Interviewer: A tryptophan sits on a helix of this target, a nuclear transport factor 2 family protein from Hyphobacterium, with other aromatic residues nearby. Here is the target: MKLLFSGLLFCLGCLWADTLAQDSTPSRQIADAWLTAYQAQDFDAARGLLTHESVFIDPTSFGRENFGEPINWTGADAIISGISSWGLAGAEYSFDRVYESPGRVIYDGSVLVTYQNGARYDFPIITIVTVADGHLVEHRDYTDFDGAVRLESN

The starting nanobody, numbered sequentially rather than by an antibody scheme, is: QVQLVESGGGLVQAGGSLRLSCAASERTLSNYAMGWFRQAPGKEREFVAAIESFAFPTDYADSVKGRFTISRDNNKNTISLQMNSLKPEDTAVYYCAAIKAGGDTPNPEEYDHWGQGTQVTVSS

Structure prediction before any mutation:
């Protein structure tokens, strides 16, 4: 197996690495595109990555008293309707770690949520994105709802 | 325009429970935090509970903490108030109200939309 170092002595052959960096995999590229659309609340871009079998789920929302229904949506229409129902101005991830395997990326960190009137909450979160065939298979959140921190307004 | 309709009020014995519901008629509440307020005869309208539009952070008046639970279902355009361990001093007209998300939810003057109210009466 040949290893290629980006920006060092090698050009791309069949395989690659520099000591600390590697090219993004197709799965990583799709997962990152999904998360970018999600963060921007870009529903046109997000819908382009969804199918009728795509899932958006947060198991930590299950059984919480303040959730009338848990976050568990299947299909592009249900997912876009569910996300848009939140009325967010944006969501900004900060990654402590990113883990990657074939077809799956785990984003470990926090998400800073901005509401449309400027309120901001920072939620500790792990987001697991599963992709196949150029599309989102599953967005799965494990959110520390009780650990959320409201940030001061300007 | 958001129209809010409360339901679930009534007469209950002290120590009992009631569940209030508030439905928006034909509009999504996606840009709104929601609150419950109450007003007893001869008193000012007071804050009871509030819930945000996403991930549902909540706030409660001290007098109801541990007894009342606010919840939200964005798919149904509803919020609910589960009231347990009711006391005669909880007797009031209860109002559902909507404030744009991130507003000062305990402050009734910041709320844009109000329901007509539902009577809750707690007998000794």
């Amino acid at each position: 197996m040949k290893l290629l170092f980006s920006g060092l002595l090698f050009c791309l052959g069949c395989l690659w690495a520099d000591t600390l960096a590697q090219d993004s995999t197709p799965s990583r590229q799709i997962a990152d595109a999904w998360l970018t659309a999600y963060q921007a609340q870009d529903f046109d871009a997000a819908r382009g990555l969804l199918t009728h079998e795509s899932v958006f789920i947060d198991p930590t929302s299950f059984g919480r008293e303040n959730f009338g229904e848990p976050i568990n949506w299947t299909g592009a229409d249900a997912i876009i309707s569910g996300i848009s129902s939140w009325g967010l101005a944006g969501a900004e991830y900060s990654f402590d770690r990113v883990y990657e395997s074939p077809g799956r990326v785990i984003y470990d960190g926090s998400v800073l949520v901005t509401y449309q009137n400027g309120a901001r909450y920072d939620f500790p979160i792990i987001t697991i994105v599963t992709v196949a065939d150029g599309h989102l298979v599953e967005h799965r959140d494990y959110t520390d709802f009780d650990g959320a921190v409201r940030l001061e307004s300007n | 325009q958001v129209q809010l309709v409360e339901s679930g009020g009534g007469l209950v014995q002290a120590g009992g429970s009631l569940r209030l519901s508030c439905a928006a008629s034909e509009r999504t509440l996606s840009n709104y935090a929601m609150g419950w307020f109450r007003q007893a005869p001869g008193k000012e309208r007071e804050f009871v509970a509030a819930i945000e539009s996403f991930a549902f952070p909540t706030d409660y008046a001290d007098s109801v903490k541990g007894r009342f639970t606010i919840s939200r279902d964005n798919n149904k355009n509803t919020i609910s108030l589960q009231m347990n361990s009711l006391k005669p001093e909880d007797t009031a007209v209860y109002y559902c109200a909507a404030i744009k998300a991130g507003g000062d939810t305990p402050n009734p003057e910041e709320y844009d939309h109000w329901g007509q109210g539902t009577q809750v009466t707690v007998s000794s």

What kind of evidence is there?

Designer: Every structure and binding verdict here comes from computation, not experiment. Each mutant is compared with the incumbent, the best design so far.

Interviewer: What does A55I do in CDR2?

Designer: It is predicted to bind worse. The binder's Ala55 rests against the target's Phe123 and Phe145. Isoleucine yields no reliable pose, perhaps because its branched side chain lacks room.

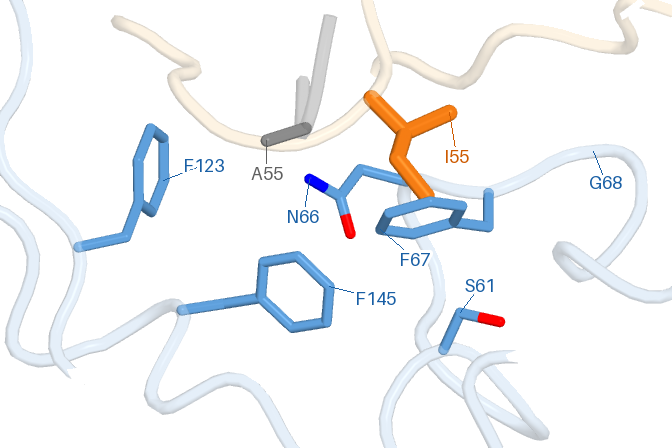
A55I laid onto the earlier pose near the target's Phe67, Phe123 and Phe145, with the old side chain gray, the new one orange and target residues blue. Dashes in these pictures mark polar contacts in a single prediction; only those that persist from model to model count as bonds in the text.

Interviewer: And next door, F54W?

Designer: That scores below the incumbent. Phe54 fills a hydrophobic patch formed by the target's Trp86, Leu88, Val113, Tyr115 and Phe123. The mutant's placement is uncertain, so crowding by the larger ring is only a guess.

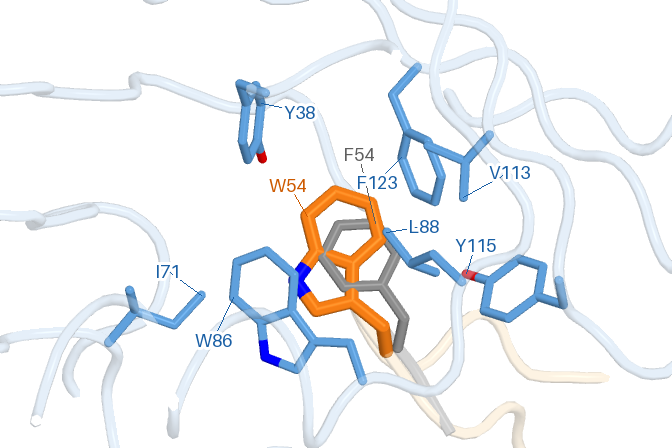
F54W with the target's Trp86, Leu88, Val113, Tyr115 and Phe123.

Interviewer: What about L29F in CDR1?

Designer: It is predicted to bind better and becomes the incumbent. Neither side chain steadily touches the target, so the effect is presumably indirect. The binder's Ala55 gains a backbone hydrogen bond to the target's Asn66 and contact with Phe67, while Phe56 reaches the target's Phe123. Some contacts of the binder's Asn31 and Phe54 disappear.

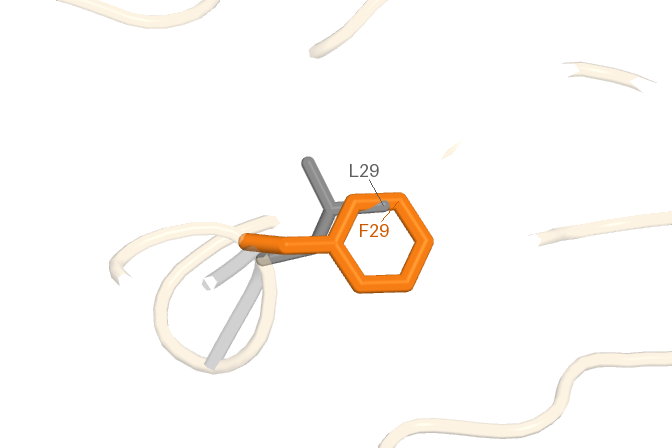
L29F, with no target residue close enough to draw.

Interviewer: How does E52L/F54L fare in CDR2?

Designer: The pair is predicted to be harmful. Glu52 lies against the target's Tyr115, whereas Leu52 meets Tyr121. Leu54 keeps the target's Trp86 and Phe123, trading Tyr115 and Phe145 for Val113. This mutant alone cannot assign the blame.

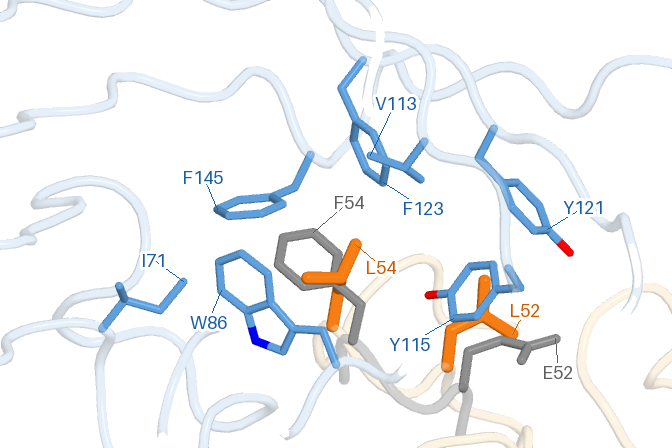
E52L/F54L with the target's Trp86, Val113, Tyr115, Tyr121 and Phe123.

Interviewer: And F54L by itself?

Designer: It scores above the incumbent and is kept alongside L29F. Leu54 holds the target's Trp86 and Tyr115 but releases Phe123 and Phe145. A smaller, flexible hydrophobic group may fit more comfortably than a ring. That points to E52L as the liability in the preceding pair.

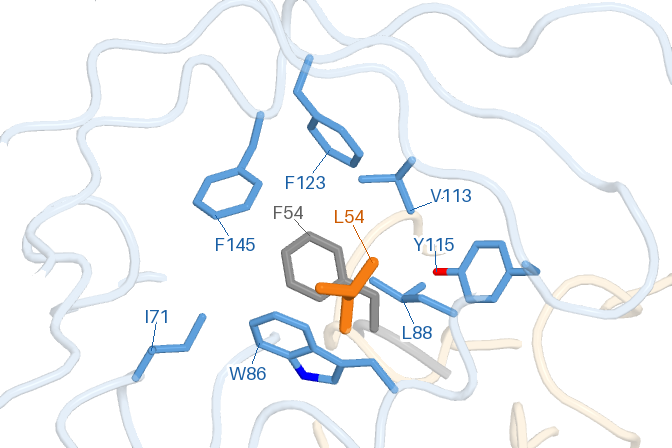
F54L with the target's Trp86, Tyr115, Phe123 and Phe145.

Interviewer: What happens with S53P/A101L, in CDR2 and CDR3?

Designer: It is predicted to bind far worse. Ser53 hydrogen-bonds to the backbone of the target's Trp86. Proline touches Trp86 and Tyr115 but has no donor for that bond. Meanwhile, Leu101 loses alanine's contact with Tyr115 and only grazes the target's Asn117. Either mutation could be responsible.

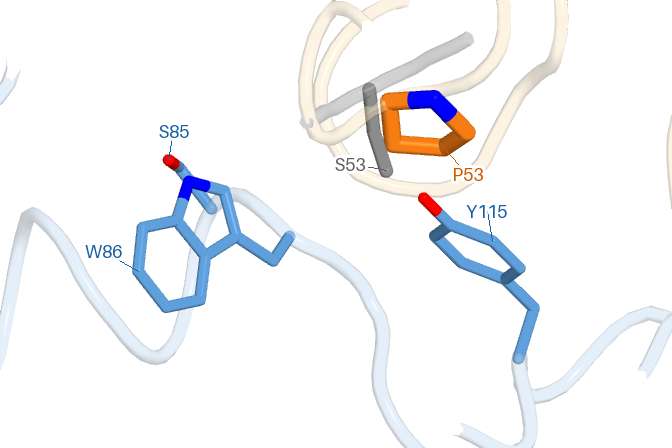
S53P with the target's Ser85, Trp86 and Tyr115.

Interviewer: Also in CDR3, G102E?

Designer: The prediction is worse binding. Glu102 retains glycine's backbone bonding to the target's Asn117, leans on Asn117 and Gly118, and hydrogen-bonds to Ser153. However, the binder's Ala101 leaves the target's Tyr115, and Asp73 leaves the target's Glu69. The additions may not repay those losses.

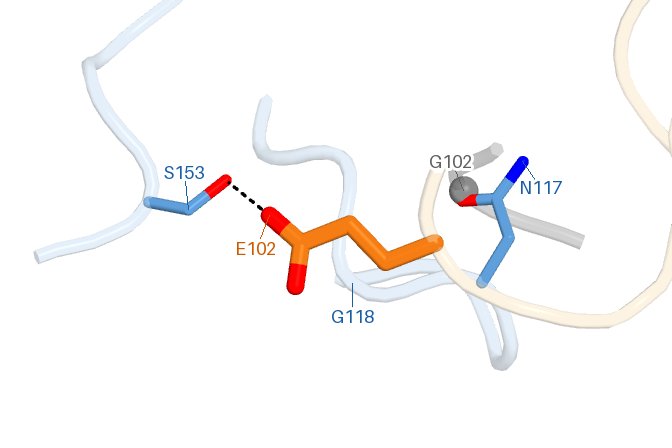
G102E, with the old binder laid onto the new pose, beside the target's Asn117, Gly118 and Ser153.

Interviewer: How about S30Q/F56V, in CDR1 and CDR2?

Designer: Together they are predicted to be harmless, scoring about level, so the incumbent stays. Gln30 settles against the target's Ser85, which serine only brushes. Val56 keeps phenylalanine's contact with the target's Phe145 and swaps Phe123 for Phe67. A smaller hydrophobic residue seems tolerable there, although the mutations might offset each other.

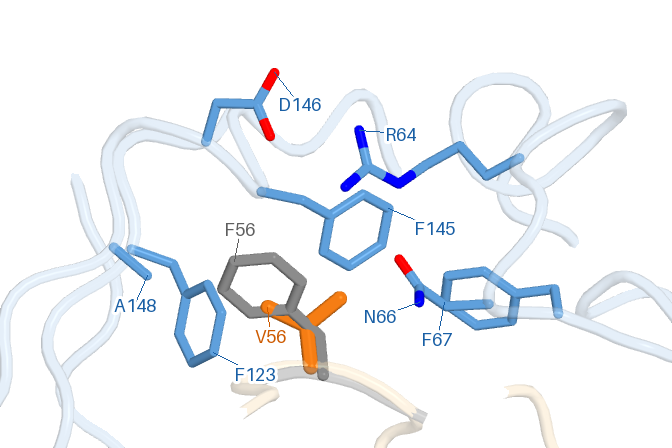
F56V with the target's Phe67, Phe123 and Phe145.

Interviewer: And A55F/P57F, both in CDR2?

Designer: That mutant scores far below the incumbent. Phe55 touches the target's Phe67 and Phe145 but loses alanine's backbone bond to Asn66. Phe57 extends proline's contact with the target's Tyr121 to Phe123 and Ala148. Yet the binder's Leu54 slips off the target's Tyr115, and Thr69 loses its bond to the target's Glu65. The added bulk may displace the loop.

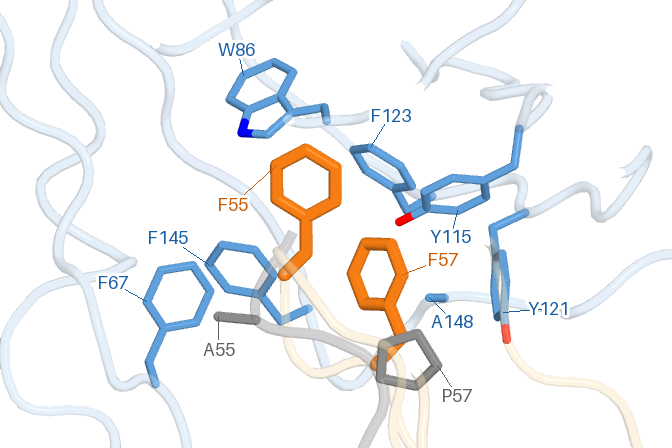
A55F/P57F with the target's Phe67, Tyr121, Phe123, Phe145 and Ala148.

Interviewer: What does E52T do?

Designer: It is predicted to be very harmful. Threonine keeps glutamate's contact with the target's Tyr115, adds a hydrogen bond to it and touches Tyr121. The binder's Ala101 loses Tyr115 and Asn31 loses the target's Gly87, but the contacts don't explain so large a drop.

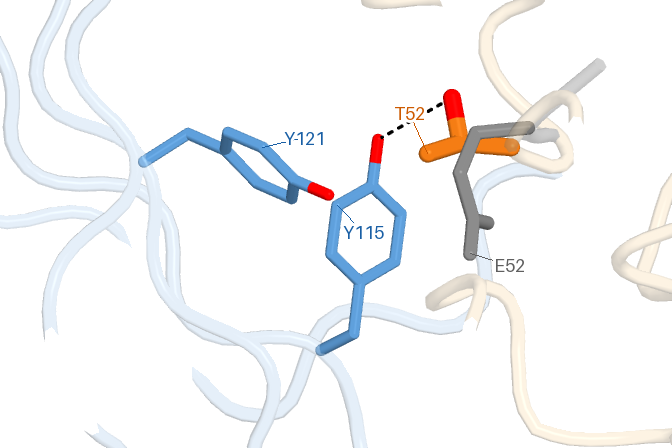
E52T with the target's Tyr115 and Tyr121.

Interviewer: And F56R?

Designer: Binding is predicted to be far worse. Phe56 nestles against the target's Phe123 and Phe145, while arginine gives no dependable pose. A charge probably suits that greasy surface poorly.

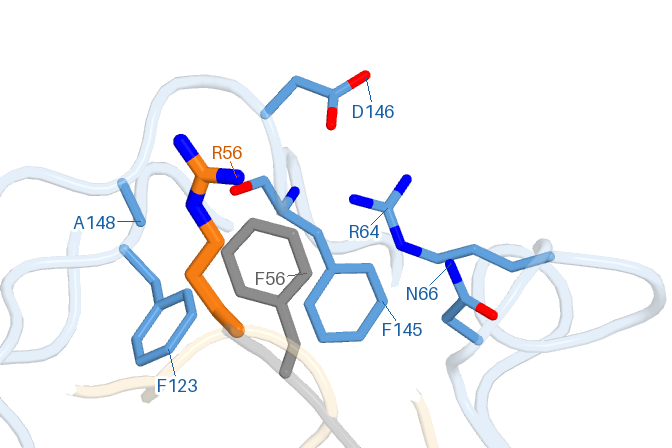
F56R with the target's Arg64, Phe123, Phe145 and Asp146.

Interviewer: Where does E52Y/G102D land?

Designer: It scores about even and is not carried forward. Tyr52 stays against the target's Tyr115 and adds Ala119. Asp102 keeps backbone bonding to the target's Asn117, touches Gly118, forms a salt bridge with Arg150 and hydrogen-bonds to Ser153. The binder's Ala101 again loses Tyr115, so gains and losses may cancel.

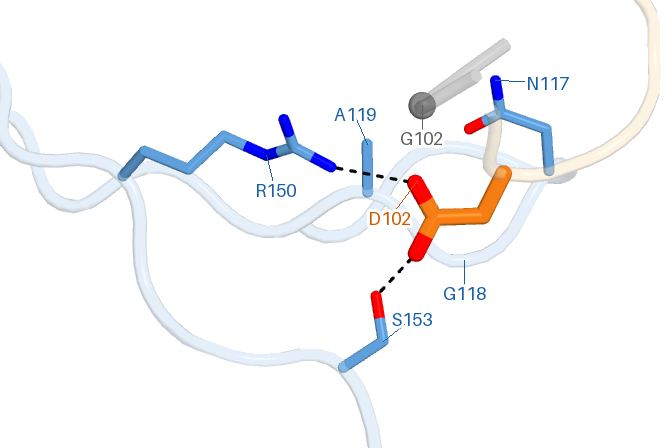
G102D, with the old binder laid onto the new pose, beside the target's Asn117, Arg150 and Ser153.

Interviewer: What about P57F alone?

Designer: It falls far below the incumbent in score. Pro57 sits against the target's Tyr121, and its replacement leaves the pose in doubt. Proline's compact, rigid ring may hold CDR2 in shape.

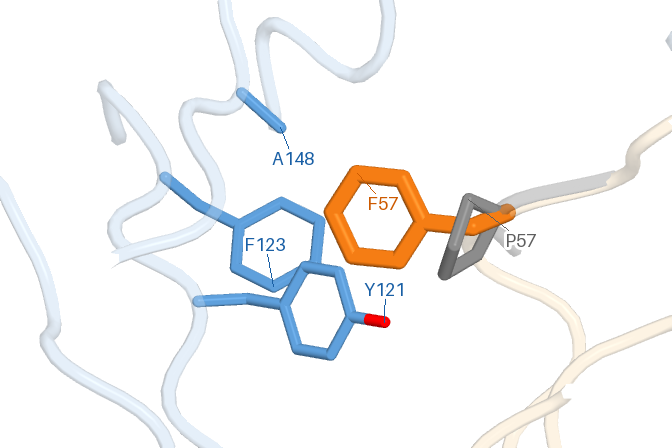
P57F laid onto the earlier pose near the target's Tyr121, Phe123 and Ala148.

Interviewer: And A55L?

Designer: It is predicted to bind far worse. Ala55 bonds through its backbone to the target's Asn66 and touches Phe67, whereas leucine gives no trustworthy arrangement. Every enlargement here scores lower, suggesting a tight space.

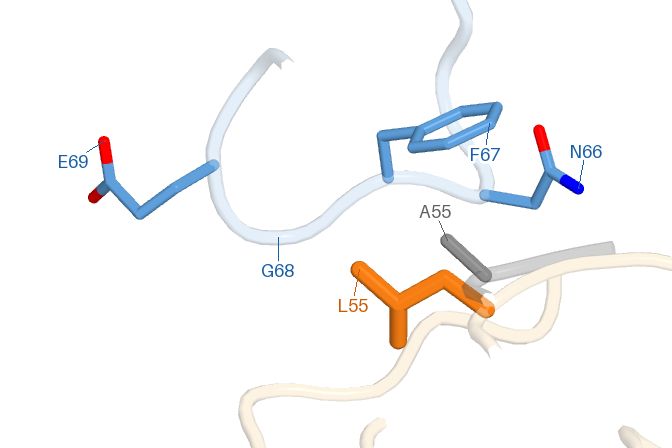
A55L with the target's Asn66, Phe67, Gly68 and Glu69.

Interviewer: How does S30G/L54M fare?

Designer: The pair is predicted to be helpful and becomes the incumbent. Met54 keeps the target's Trp86 and exchanges Tyr115 for Leu88 and Val113, perhaps because an unbranched chain reaches further into the patch. Gly30 skims the target's Ser85, as serine does, plus Trp86 and Gly87. The binder's Phe56 also gains the target's Ala148, and Gly102 bonds to the target's Arg150. Neither mutation can take sole credit.

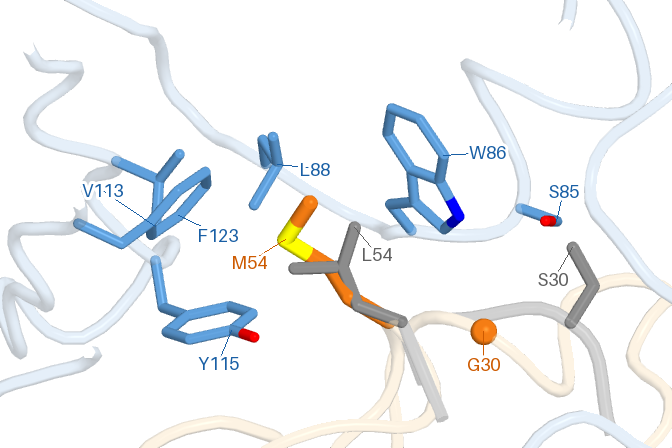
S30G/L54M with the target's Ser85, Trp86, Leu88 and Val113.

Interviewer: Which design comes out best overall?

Designer: That one, carrying L29F/S30G/F54M relative to the start. It is predicted to bind far better than the starting nanobody, with a confidently modelled interface. Its sequence is: QVQLVESGGGLVQAGGSLRLSCAASERTFGNYAMGWFRQAPGKEREFVAAIESMAFPTDYADSVKGRFTISRDNNKNTISLQMNSLKPEDTAVYYCAAIKAGGDTPNPEEYDHWGQGTQVTVSS

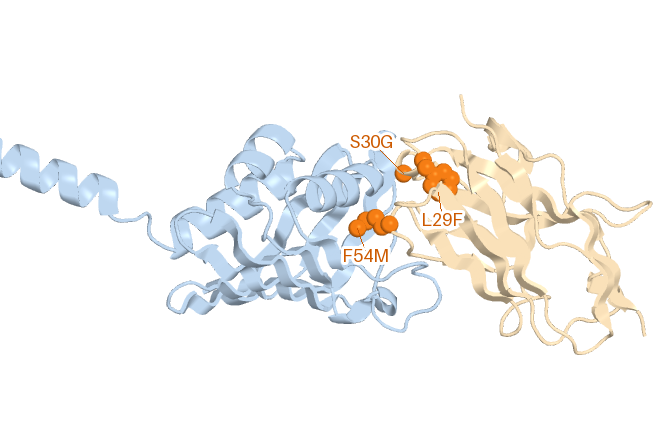
The final complex, with the target pale blue, the binder pale orange and side chains that differ from the start as orange spheres.

Interviewer: So what does this target want?

Designer: The predictions favor a compact, largely hydrophobic CDR2. That means a flexible nonpolar side chain at binder position 54 against the target's Trp86, alanine at 55 beside Asn66 and Phe67, a hydrophobic residue at 56 against Phe145, and proline at 57 against Tyr121. They also favor keeping Glu52 and Ser53, with phenylalanine at 29 as indirect support.

Around that core, the binder's Ala101 and Gly102 bond through their backbones to the target's Asn117. Framework residues Thr69, Arg72 and Lys76, never mutated here, hold the target's loop from Glu65 to Glu69.

The predictions discourage bulk at 55 or 57, tryptophan at 54, arginine at 56, threonine or leucine at 52, and glutamate at 102. Extra contacts alone are no reason to expect better binding.